The target was an RNA 2',3'-cyclic phosphodiesterase from the Patescibacteria group.

Target sequence: MRHRIFIAINLPQDIKRELSLYQGKWPELPCRWTKKDNLHITLEFLGQVSDEELLKVFQDTEEMASKREFFSITLNKICYGPPKKMPPRMIWATGEKLEELDLVPHITLARIKEWEFRKIEPEERPEVAEEINLTFEVDSIEVMESVLKRGGPVYNILKTCPLKK

Starting minibinder: MSKLEKLILEALTEAIGGEGDEEFVAEVLENEQGDQDQSDHLIKIVAKRSGESYDEVEDVFYNMR

Structure prediction before any mutation:
């Protein structure tokens, strides 16, 4: 059996709730808003993984997590993503580079329908530039499964890998 | 349909589990186009399979409908 796998930081429920309040804030944007429960930060997308490979993914992720202490993430901006792409592909919540993971955190809040966006006159395209201040602690890293379904993907947590206290 | 378009559709069909109608595949394509990590992964696979550059596959991928 094969699984569509990614490694992620899941968000606390209060952070998901806060971010979901932006849904519909730009009603003229042709986009699909990410379901609240699907909000996350992707660390690595692995794609198709067999049952045998998945056991190694569990072990490697658990080992990586066990060597890291808890850390905090601060989300400070809602913007179009990725940077400098026009038309944009997404609406992101972002923050400063995470030194612990050597990456800039992104949470996809919405996927923009590029072809419909192109039909909007440039002067009618909304700015997406919101300052926010949301801080949360990361205490685990998740091995996630993506199940592709009509109406959008369903994400399942296959393993929670705790960080070191 | 170009060679790269066929390879991209094959990769998407594999991600679905091997069976899906054209409407479902088109929905998955649109969702992939709106996710940087998933699109990057797909483009790399197709580039490896085709022998074409990442940039050529990326261009075809983001212009598909």
């Amino acid at each position: 059996m094969r699984h569509r796998i990614f490694i992620a930081i899941n968000l606390p429920q209060d952070i998901k709730r806060e971010l979901s309040l932006y849904q519909g804030k730009w009603p003229e944007l042709p986009c699909r808003w990410t379901k609240k429960d699907n909000l996350h930060i992707t660390l690595e997308f692995l794609g198709q993984v067999s049952d045998e490979e998945l056991l190694k993914v569990f072990q490697d992720t658990e080992e990586m997590a066990s060597k890291r202490e808890f850390f905090s993430i601060t989300l400070n901006k809602i913007c179009y993503g990725p940077p400098k792409k026009m038309p944009p592909r997404m609406i992101w919540a972002t923050g400063e580079k995470l030194e612990e993971l050597d990456l800039v955190p992104h949470i996809t809040l919405a996927r923009i329908k590029e072809w419909e966006f192109r039909k909007i006159e440039p002067e009618e395209r909304p700015e997406v530039a919101e300052e926010i201040n949301l801080t949360f602690e990361v205490d685990s890293i998740e091995v996630m499964e993506s199940v592709l379904k009509r109406g959008g993907p369903v994400y399942n947590i296959l393993k929670t890998c705790p960080l070191k206290k | 349909m170009s060679k790269l378009e066929k390879l991209i559709l094959e990769a998407l069909t594999e991600a679905i589990g091997g069976e899906g109608d054209e409407e479902f595949v088109a929905e998955v394509l649109e969702n992939e186009q709106g996710d940087q990590d998933q699109s990057d992964h797909l483009i790399k696979i197709v580039a490896k399979r085709s022998g074409e550059s990442y940039d050529e596959v990326e261009d075809v991928f983001y212009n598909m409908r």

All structures and outcomes here are model predictions, and none was tested experimentally.

## Mutant 1: Gln36Tyr

The verdict on Gln36Tyr was a predicted loss of affinity. Gln36, in the binder's third helix, lay against target Met90 and Trp92. Tyrosine kept those contacts and reached target Pro82, but neighbouring binder Asp35 lost its salt bridge to target Arg111. Accommodating the ring may have cost more than the extra packing returned. The starting design remained the current lead.

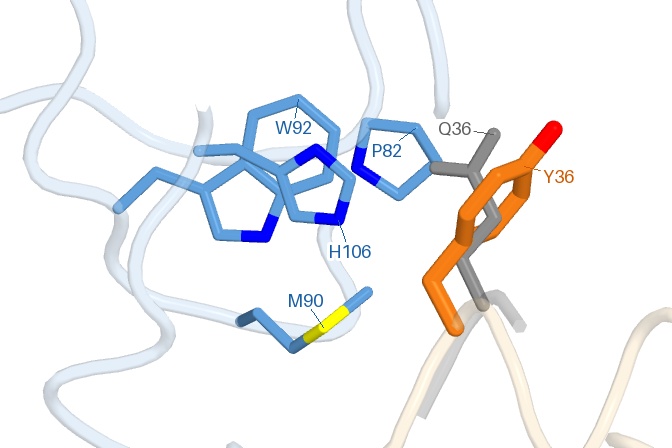
Gln36Tyr, with the old side chain in gray, the new in orange, and target Pro82, Met90, Trp92 and His106 in blue. Each close-up shows one of several predicted models, with close polar atoms joined by dashes; the description keeps to bonds found in a majority of the models.

## Mutant 2: Gln38Trp/His41Ala

With Gln38Trp/His41Ala, predicted binding suffered badly. Both third-helix residues had touched target Phe45, with Gln38 also hydrogen-bonding to target Arg4 and His41 meeting target Gly47. The mutant could not be placed reliably. Crowding by tryptophan or loss of the histidine ring could have been responsible, but the effects were not separable.

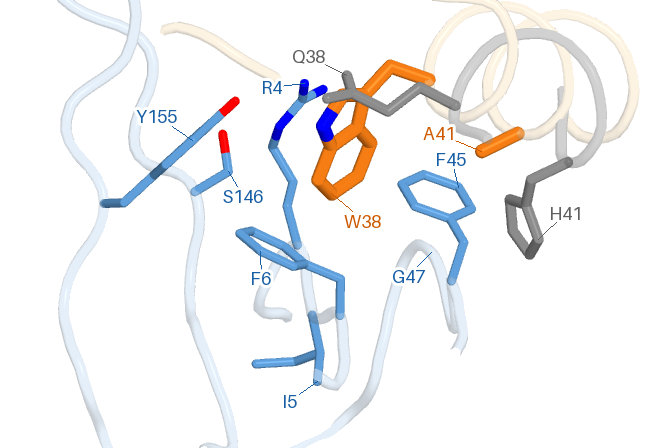
Gln38Trp/His41Ala among target residues including Arg4, Phe45 and Gly47.

## Mutant 3: Gln33Glu/Arg65Ile

Binding after Gln33Glu/Arg65Ile was computed to be much weaker. Gln33, in the binder's second helix, had only grazed target Arg89, while the binder's terminal Arg65 rested on target Trp115. Arginine can lie favorably along an aromatic face in a way isoleucine cannot, but without a dependable complex neither substitution could be singled out.

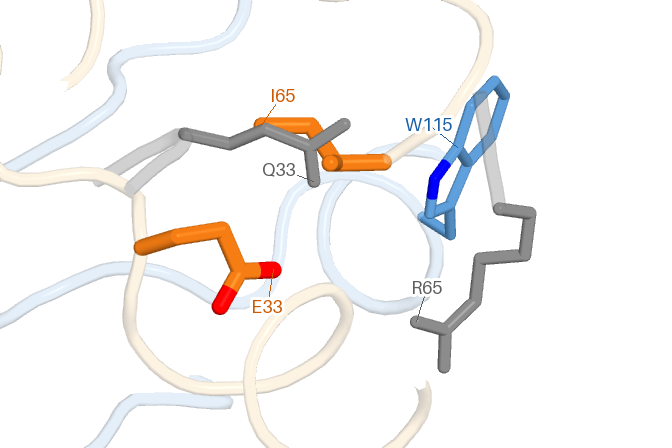
Gln33Glu/Arg65Ile superimposed on the current lead's pose, with target Trp115.

## Mutant 4: Asp37Ala/His41Glu

Once it carried Asp37Ala/His41Glu, the binder was predicted to hold the target far more loosely. In its third helix, Asp37 had contacted target Thr42, and His41 target Phe45 and Gly47. No convincing arrangement emerged afterward. Alanine may have been too short, or glutamate a poor replacement for a ring beside an aromatic surface.

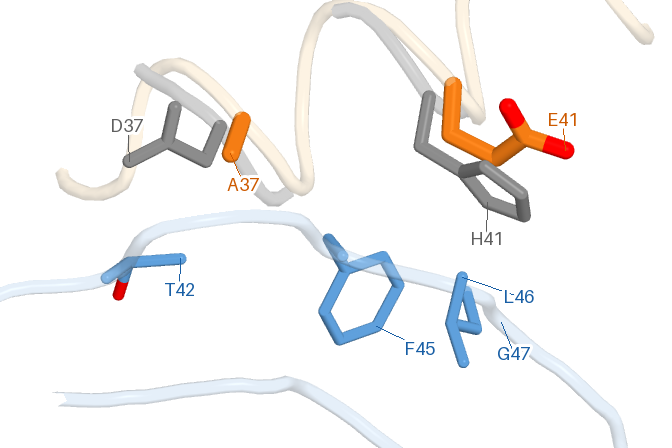
Asp37Ala/His41Glu beside target Thr42, Phe45, Leu46 and Gly47.

## Mutant 5: Glu32Asp

There was reason to expect much weaker binding from Glu32Asp. Binder Glu32 had reached from the second helix to form a salt bridge with target Arg4, and shortening it left the binding mode uncertain. Aspartate keeps the charge with one less methylene, so reach and geometry probably mattered here.

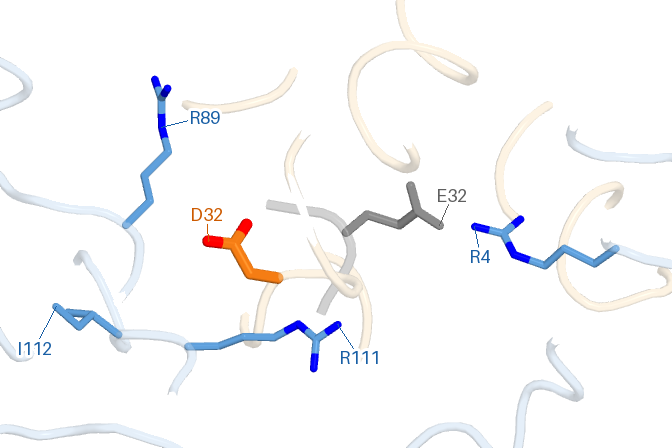
Glu32Asp laid onto the current lead's pose, near target Arg4, Arg89, Arg111 and Ile112.

## Mutant 6: Glu14Trp

Glu14Trp came out as a loss in modelled affinity. Glu14, on the binder's first helix, had made only glancing contact with target Gln48, and the mutant had no well-defined placement. So marginal a contact did not explain the decline.

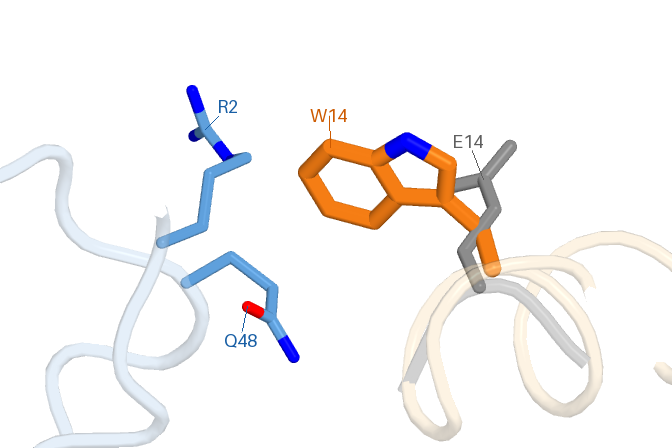
Glu14Trp with target Arg2 and Gln48.

## Mutant 7: Asp21Ala/Glu27Phe

As for Asp21Ala/Glu27Phe, predicted binding fell sharply. Asp21, in a binder loop, had formed a salt bridge with target Arg150. Binder Glu27, in the second helix, lay against that arginine and hydrogen-bonded to the backbone of target Gly151 and Gly152. Neither replacement side chain could supply such polar interactions, which may be why the mutant found no secure position, although the share of each was unknown.

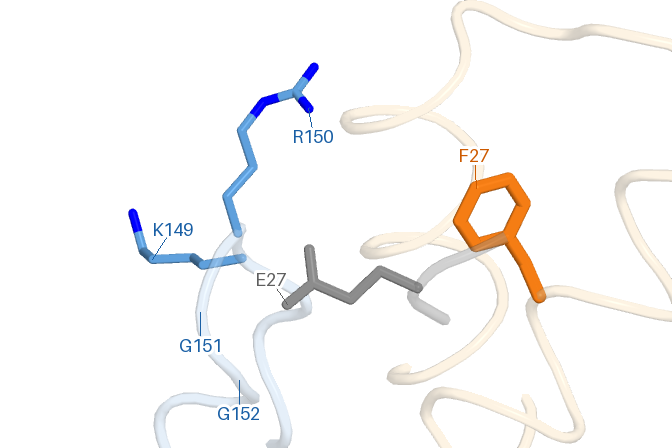
Glu27Phe overlaid on the current lead's pose, beside target Lys149, Arg150, Gly151 and Gly152.

## Mutant 8: Glu27Asp

Predicted binding after Glu27Asp was far weaker. Binder Asp21 and the charge at position 27 were both preserved, yet no trustworthy complex formed. Hydrogen bonds are sensitive to distance and angle, so glutamate's full length was probably needed to meet the backbone of target Gly151 and Gly152.

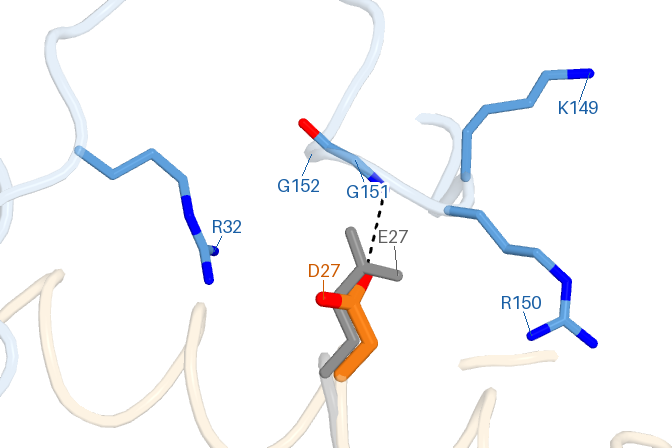
Glu27Asp with target Arg32 and the loop from Lys149 to Gly152.

## Mutant 9: Gln36Arg

With Gln36Arg in place, the binder was expected to bind much more loosely. Glutamine had fitted against target Met90 and Trp92, whereas the arginine mutant could not be positioned with confidence. A long cationic side chain plausibly suited neither that hydrophobic patch nor the basic target surface around it.

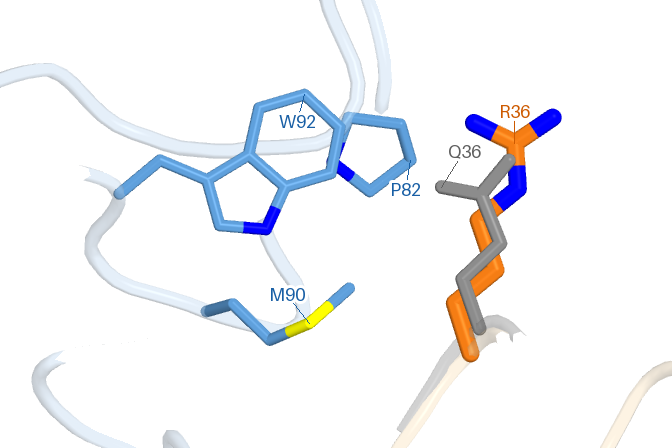
Gln36Arg beside target Pro82, Met90 and Trp92.

## Mutant 10: Asn63Met

The calculations pointed to weaker binding for Asn63Met. In the binder's fourth helix, asparagine had brushed target Trp115, and methionine brushed target Arg118 instead. Elsewhere, binder Glu27 lost its hydrogen bond to the backbone of target Gly152. That loss may have contributed, as the local contacts explained little.

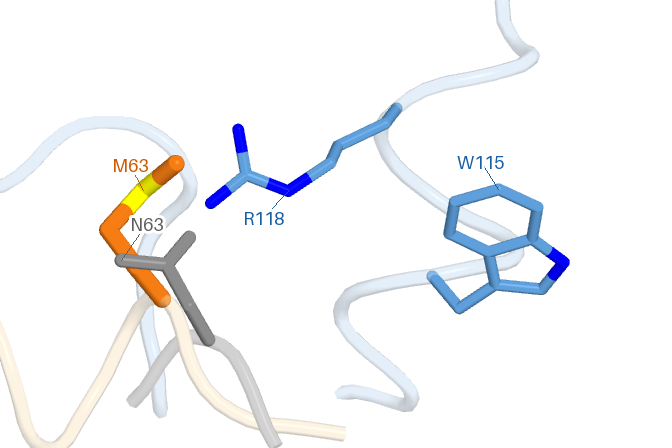
Asn63Met with target Trp115 and Arg118.

## Mutant 11: Asp37Leu

The predicted verdict on Asp37Leu was a large loss. Binder Asp37 had sat against target Thr42, and with leucine there the complex became ill-defined. The side chains branch similarly, so the site seemed to need aspartate's polarity or charge as well as its shape.

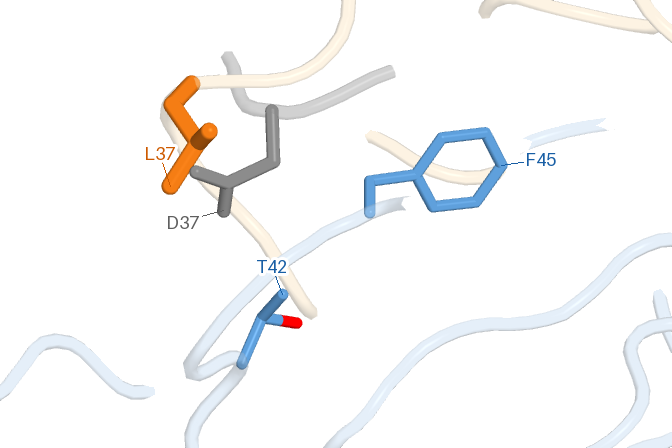
Asp37Leu mapped onto the current lead's pose, with target Thr42 and Phe45.

## Mutant 12: Phe24Tyr/Gly34Trp

In the case of Phe24Tyr/Gly34Trp, modelled binding suffered heavily. In the binder's second helix, Phe24 had lain along target Leu148, Lys149 and Arg150, while Gly34 skimmed target Arg89, Met90, Thr108 and Arg111. No reliable placement survived. Tryptophan may not have fitted where glycine approached so many neighbours, though the tyrosine hydroxyl could also have interfered.

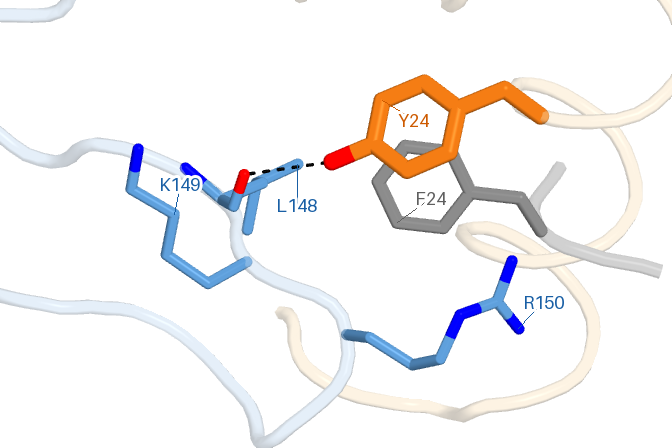
Phe24Tyr against target Leu148, Lys149 and Arg150.

## Mutant 13: Gln36Met

Binding after Gln36Met was predicted to be weaker. Methionine kept glutamine's contact with target Trp92 and gained target Pro82, but gave up target Met90. Together with the tyrosine result, this suggested that simply adding hydrophobic surface at binder position 36 was not enough.

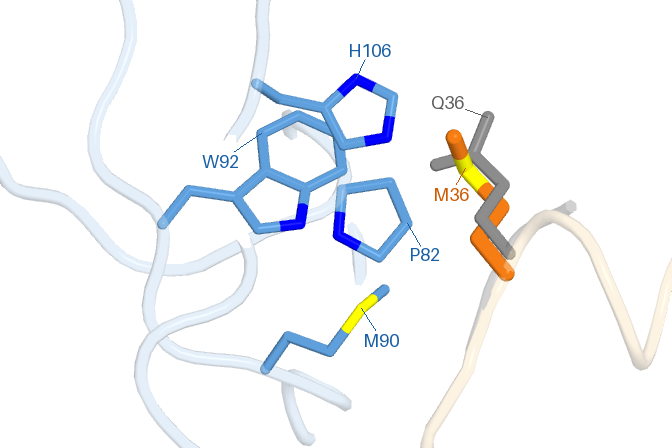
Gln36Met with target Pro82, Met90, Trp92 and His106.

## Mutant 14: Ile16Leu/Phe24Ile

Given Ile16Leu/Phe24Ile, the binder was computed to grip the target far less tightly. Ile16, in its first helix, had scarcely reached target Leu148, whereas binder Phe24 covered target Leu148 through Arg150. The mutant's position was unresolved. Losing the flat ring was a plausible cause, but it was not examined alone. The starting design was still the current lead.

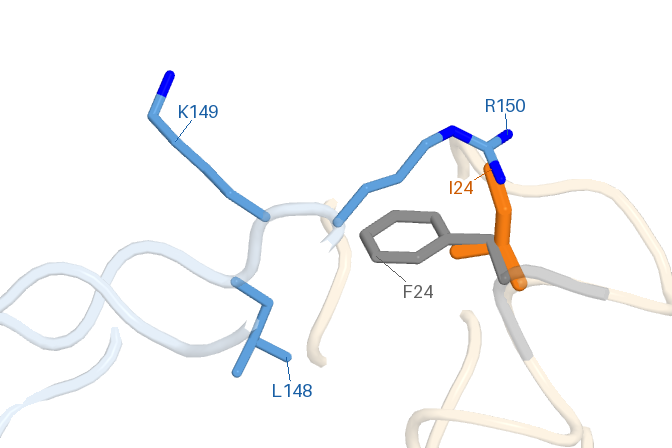
Phe24Ile superimposed on the current lead's pose, beside target Leu148, Lys149 and Arg150.

## Mutant 15: Ile45Leu

There was reason to expect stronger binding from Ile45Leu. Neither side chain at this third-helix position made persistent contact with the target. However, binder His41, about a turn away, gained a hydrogen bond to the backbone of target Leu46. Leucine generally suits helices better than isoleucine and may have helped this one settle. This mutant became the current lead.

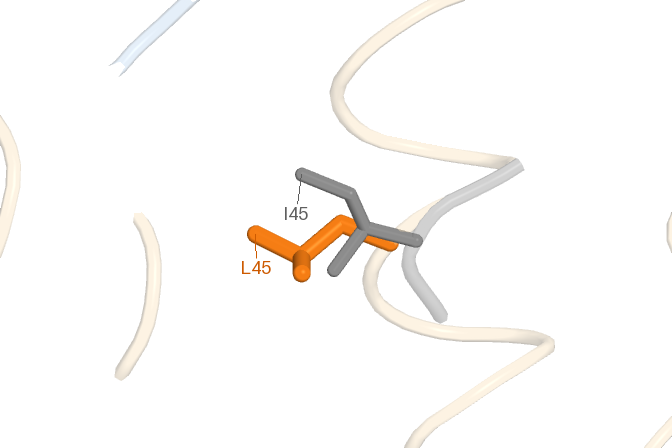
Ile45Leu, with no target residue close enough to be drawn.

## Mutant 16: Gln38Glu

Gln38Glu registered as a predicted gain over the current lead. Glutamine had hydrogen-bonded to target Arg4; glutamate formed salt bridges with target Arg4 and Arg111 while staying against target Phe45. Adding charge with almost no change of shape probably suited these arginines. Binder Met64 also gained a backbone hydrogen bond to target Trp115, while binder Glu27 lost its bond to target Gly152. The substitution was carried forward with Ile45Leu.

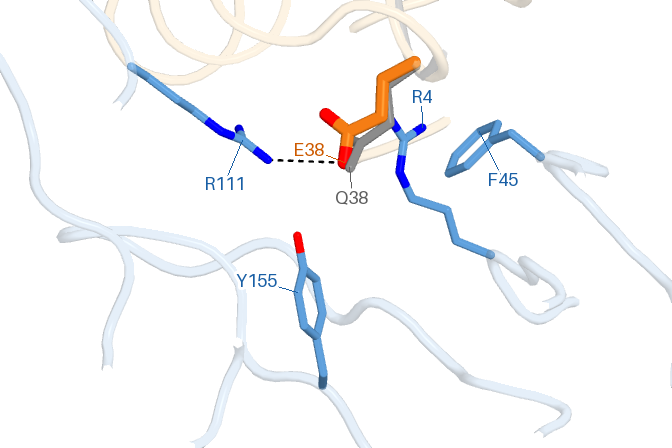
Gln38Glu with target Arg4, Phe45, Arg111 and Tyr155.

## Mutant 17: Glu38Tyr

With Glu38Tyr, computed binding deteriorated greatly. Tyrosine still touched target Phe45 and hydrogen-bonded to target Tyr155, but forfeited the salt bridges. Binder Asn31 and Met64 lost their backbone hydrogen bonds to target Arg111 and Trp115, respectively, and binder Gln36 left target Trp92. A new hydrogen bond from binder Tyr62 to target Arg89 evidently did not compensate. The bulky, neutral ring seemed to unsettle the wider interface, and the current lead kept Glu38.

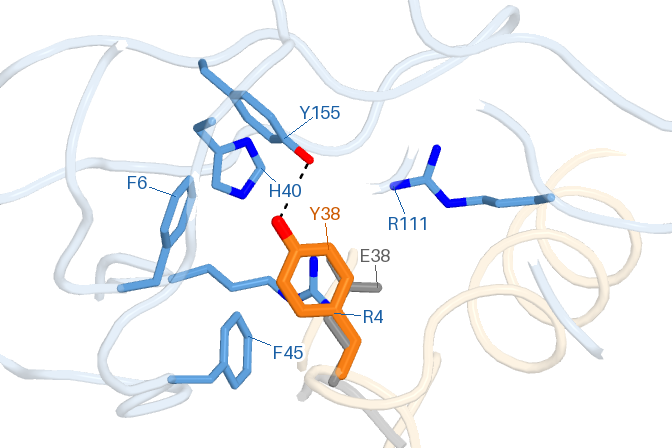
Glu38Tyr among target residues including Arg4, Phe45, Arg111 and Tyr155.

## Mutant 18: Asn31Asp/Gln36Pro

Once Asn31Asp/Gln36Pro was introduced, the binder was predicted to bind more tightly. In the second helix, Asp31 turned asparagine's hydrogen bond with target Arg32 into a salt bridge, kept its backbone hydrogen bond to target Arg111, and now leaned on that residue too. Binder Pro36 retained target Met90 and Trp92 and added Pro82, perhaps because a compact, rigid ring suited the start of the third helix.

Nearby, binder Glu30 exchanged its salt bridge with target Arg32 for hydrogen bonds from its own backbone to target Arg89 and to the backbone of target Glu114. Binder Asp35 shifted its packing from target Arg111 to Met90, and binder Tyr62 came away from target Arg89. Both substitutions were kept, though neither could be credited alone.

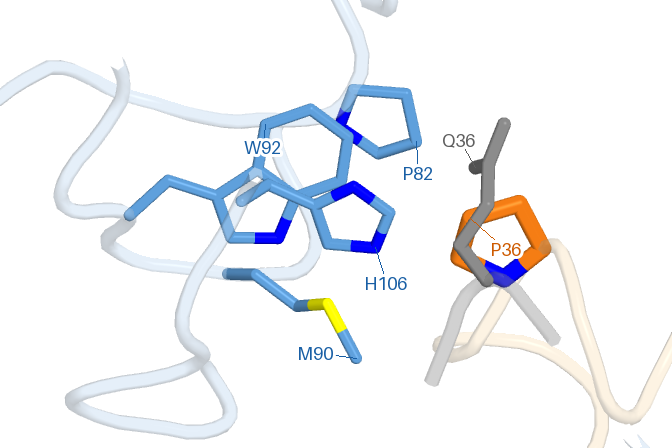
Gln36Pro beside target Pro82, Met90, Trp92 and His106.

## The final design and the target's preferences

The best design carried Asn31Asp/Gln36Pro/Gln38Glu/Ile45Leu. Its interface was modelled with confidence, and it was predicted to bind far better than the start.

Final sequence: MSKLEKLILEALTEAIGGEGDEEFVAEVLEDEQGDPDESDHLIKLVAKRSGESYDEVEDVFYNMR

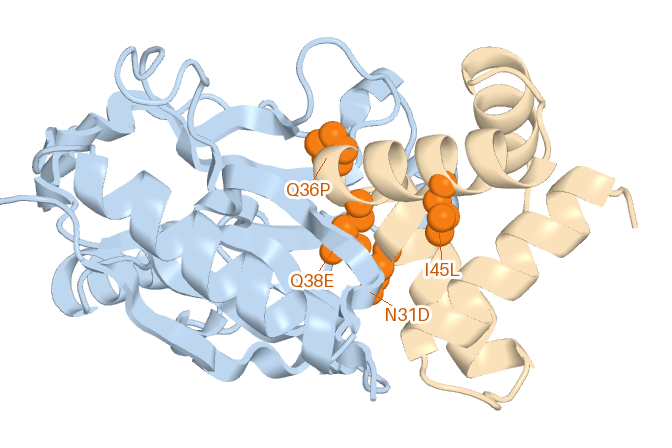
The whole final complex, with the target pale blue, the binder pale orange and side chains that differ from the start as orange spheres.

The predictions favored a binder that met the target's arginines with well-placed acids: Asp21 for target Arg150, Glu27 and Asp31 for target Arg32, Glu32 and Glu38 for target Arg4, and Asp35 and Glu38 for target Arg111. Length counted as well as charge, with glutamate strongly preferred over aspartate at binder positions 27 and 32.

Around these acids, the favored binder placed aromatic Phe24 along target Leu148 through Arg150, Val28 against target Leu148, and compact Pro36 on target Pro82, Met90 and Trp92. It kept polar Asp37 against target Thr42 and hydrogen-bonded to target His106, and the His41 ring along target Phe45 through Gly47, apparently helped indirectly by binder Leu45.

The predictions argued against shortening binder Glu27 or Glu32, and against leucine at binder position 37, a large aromatic at 38, or tyrosine, methionine or especially arginine at 36. Overall, they favored matching this basic surface with negative charge while adding little bulk.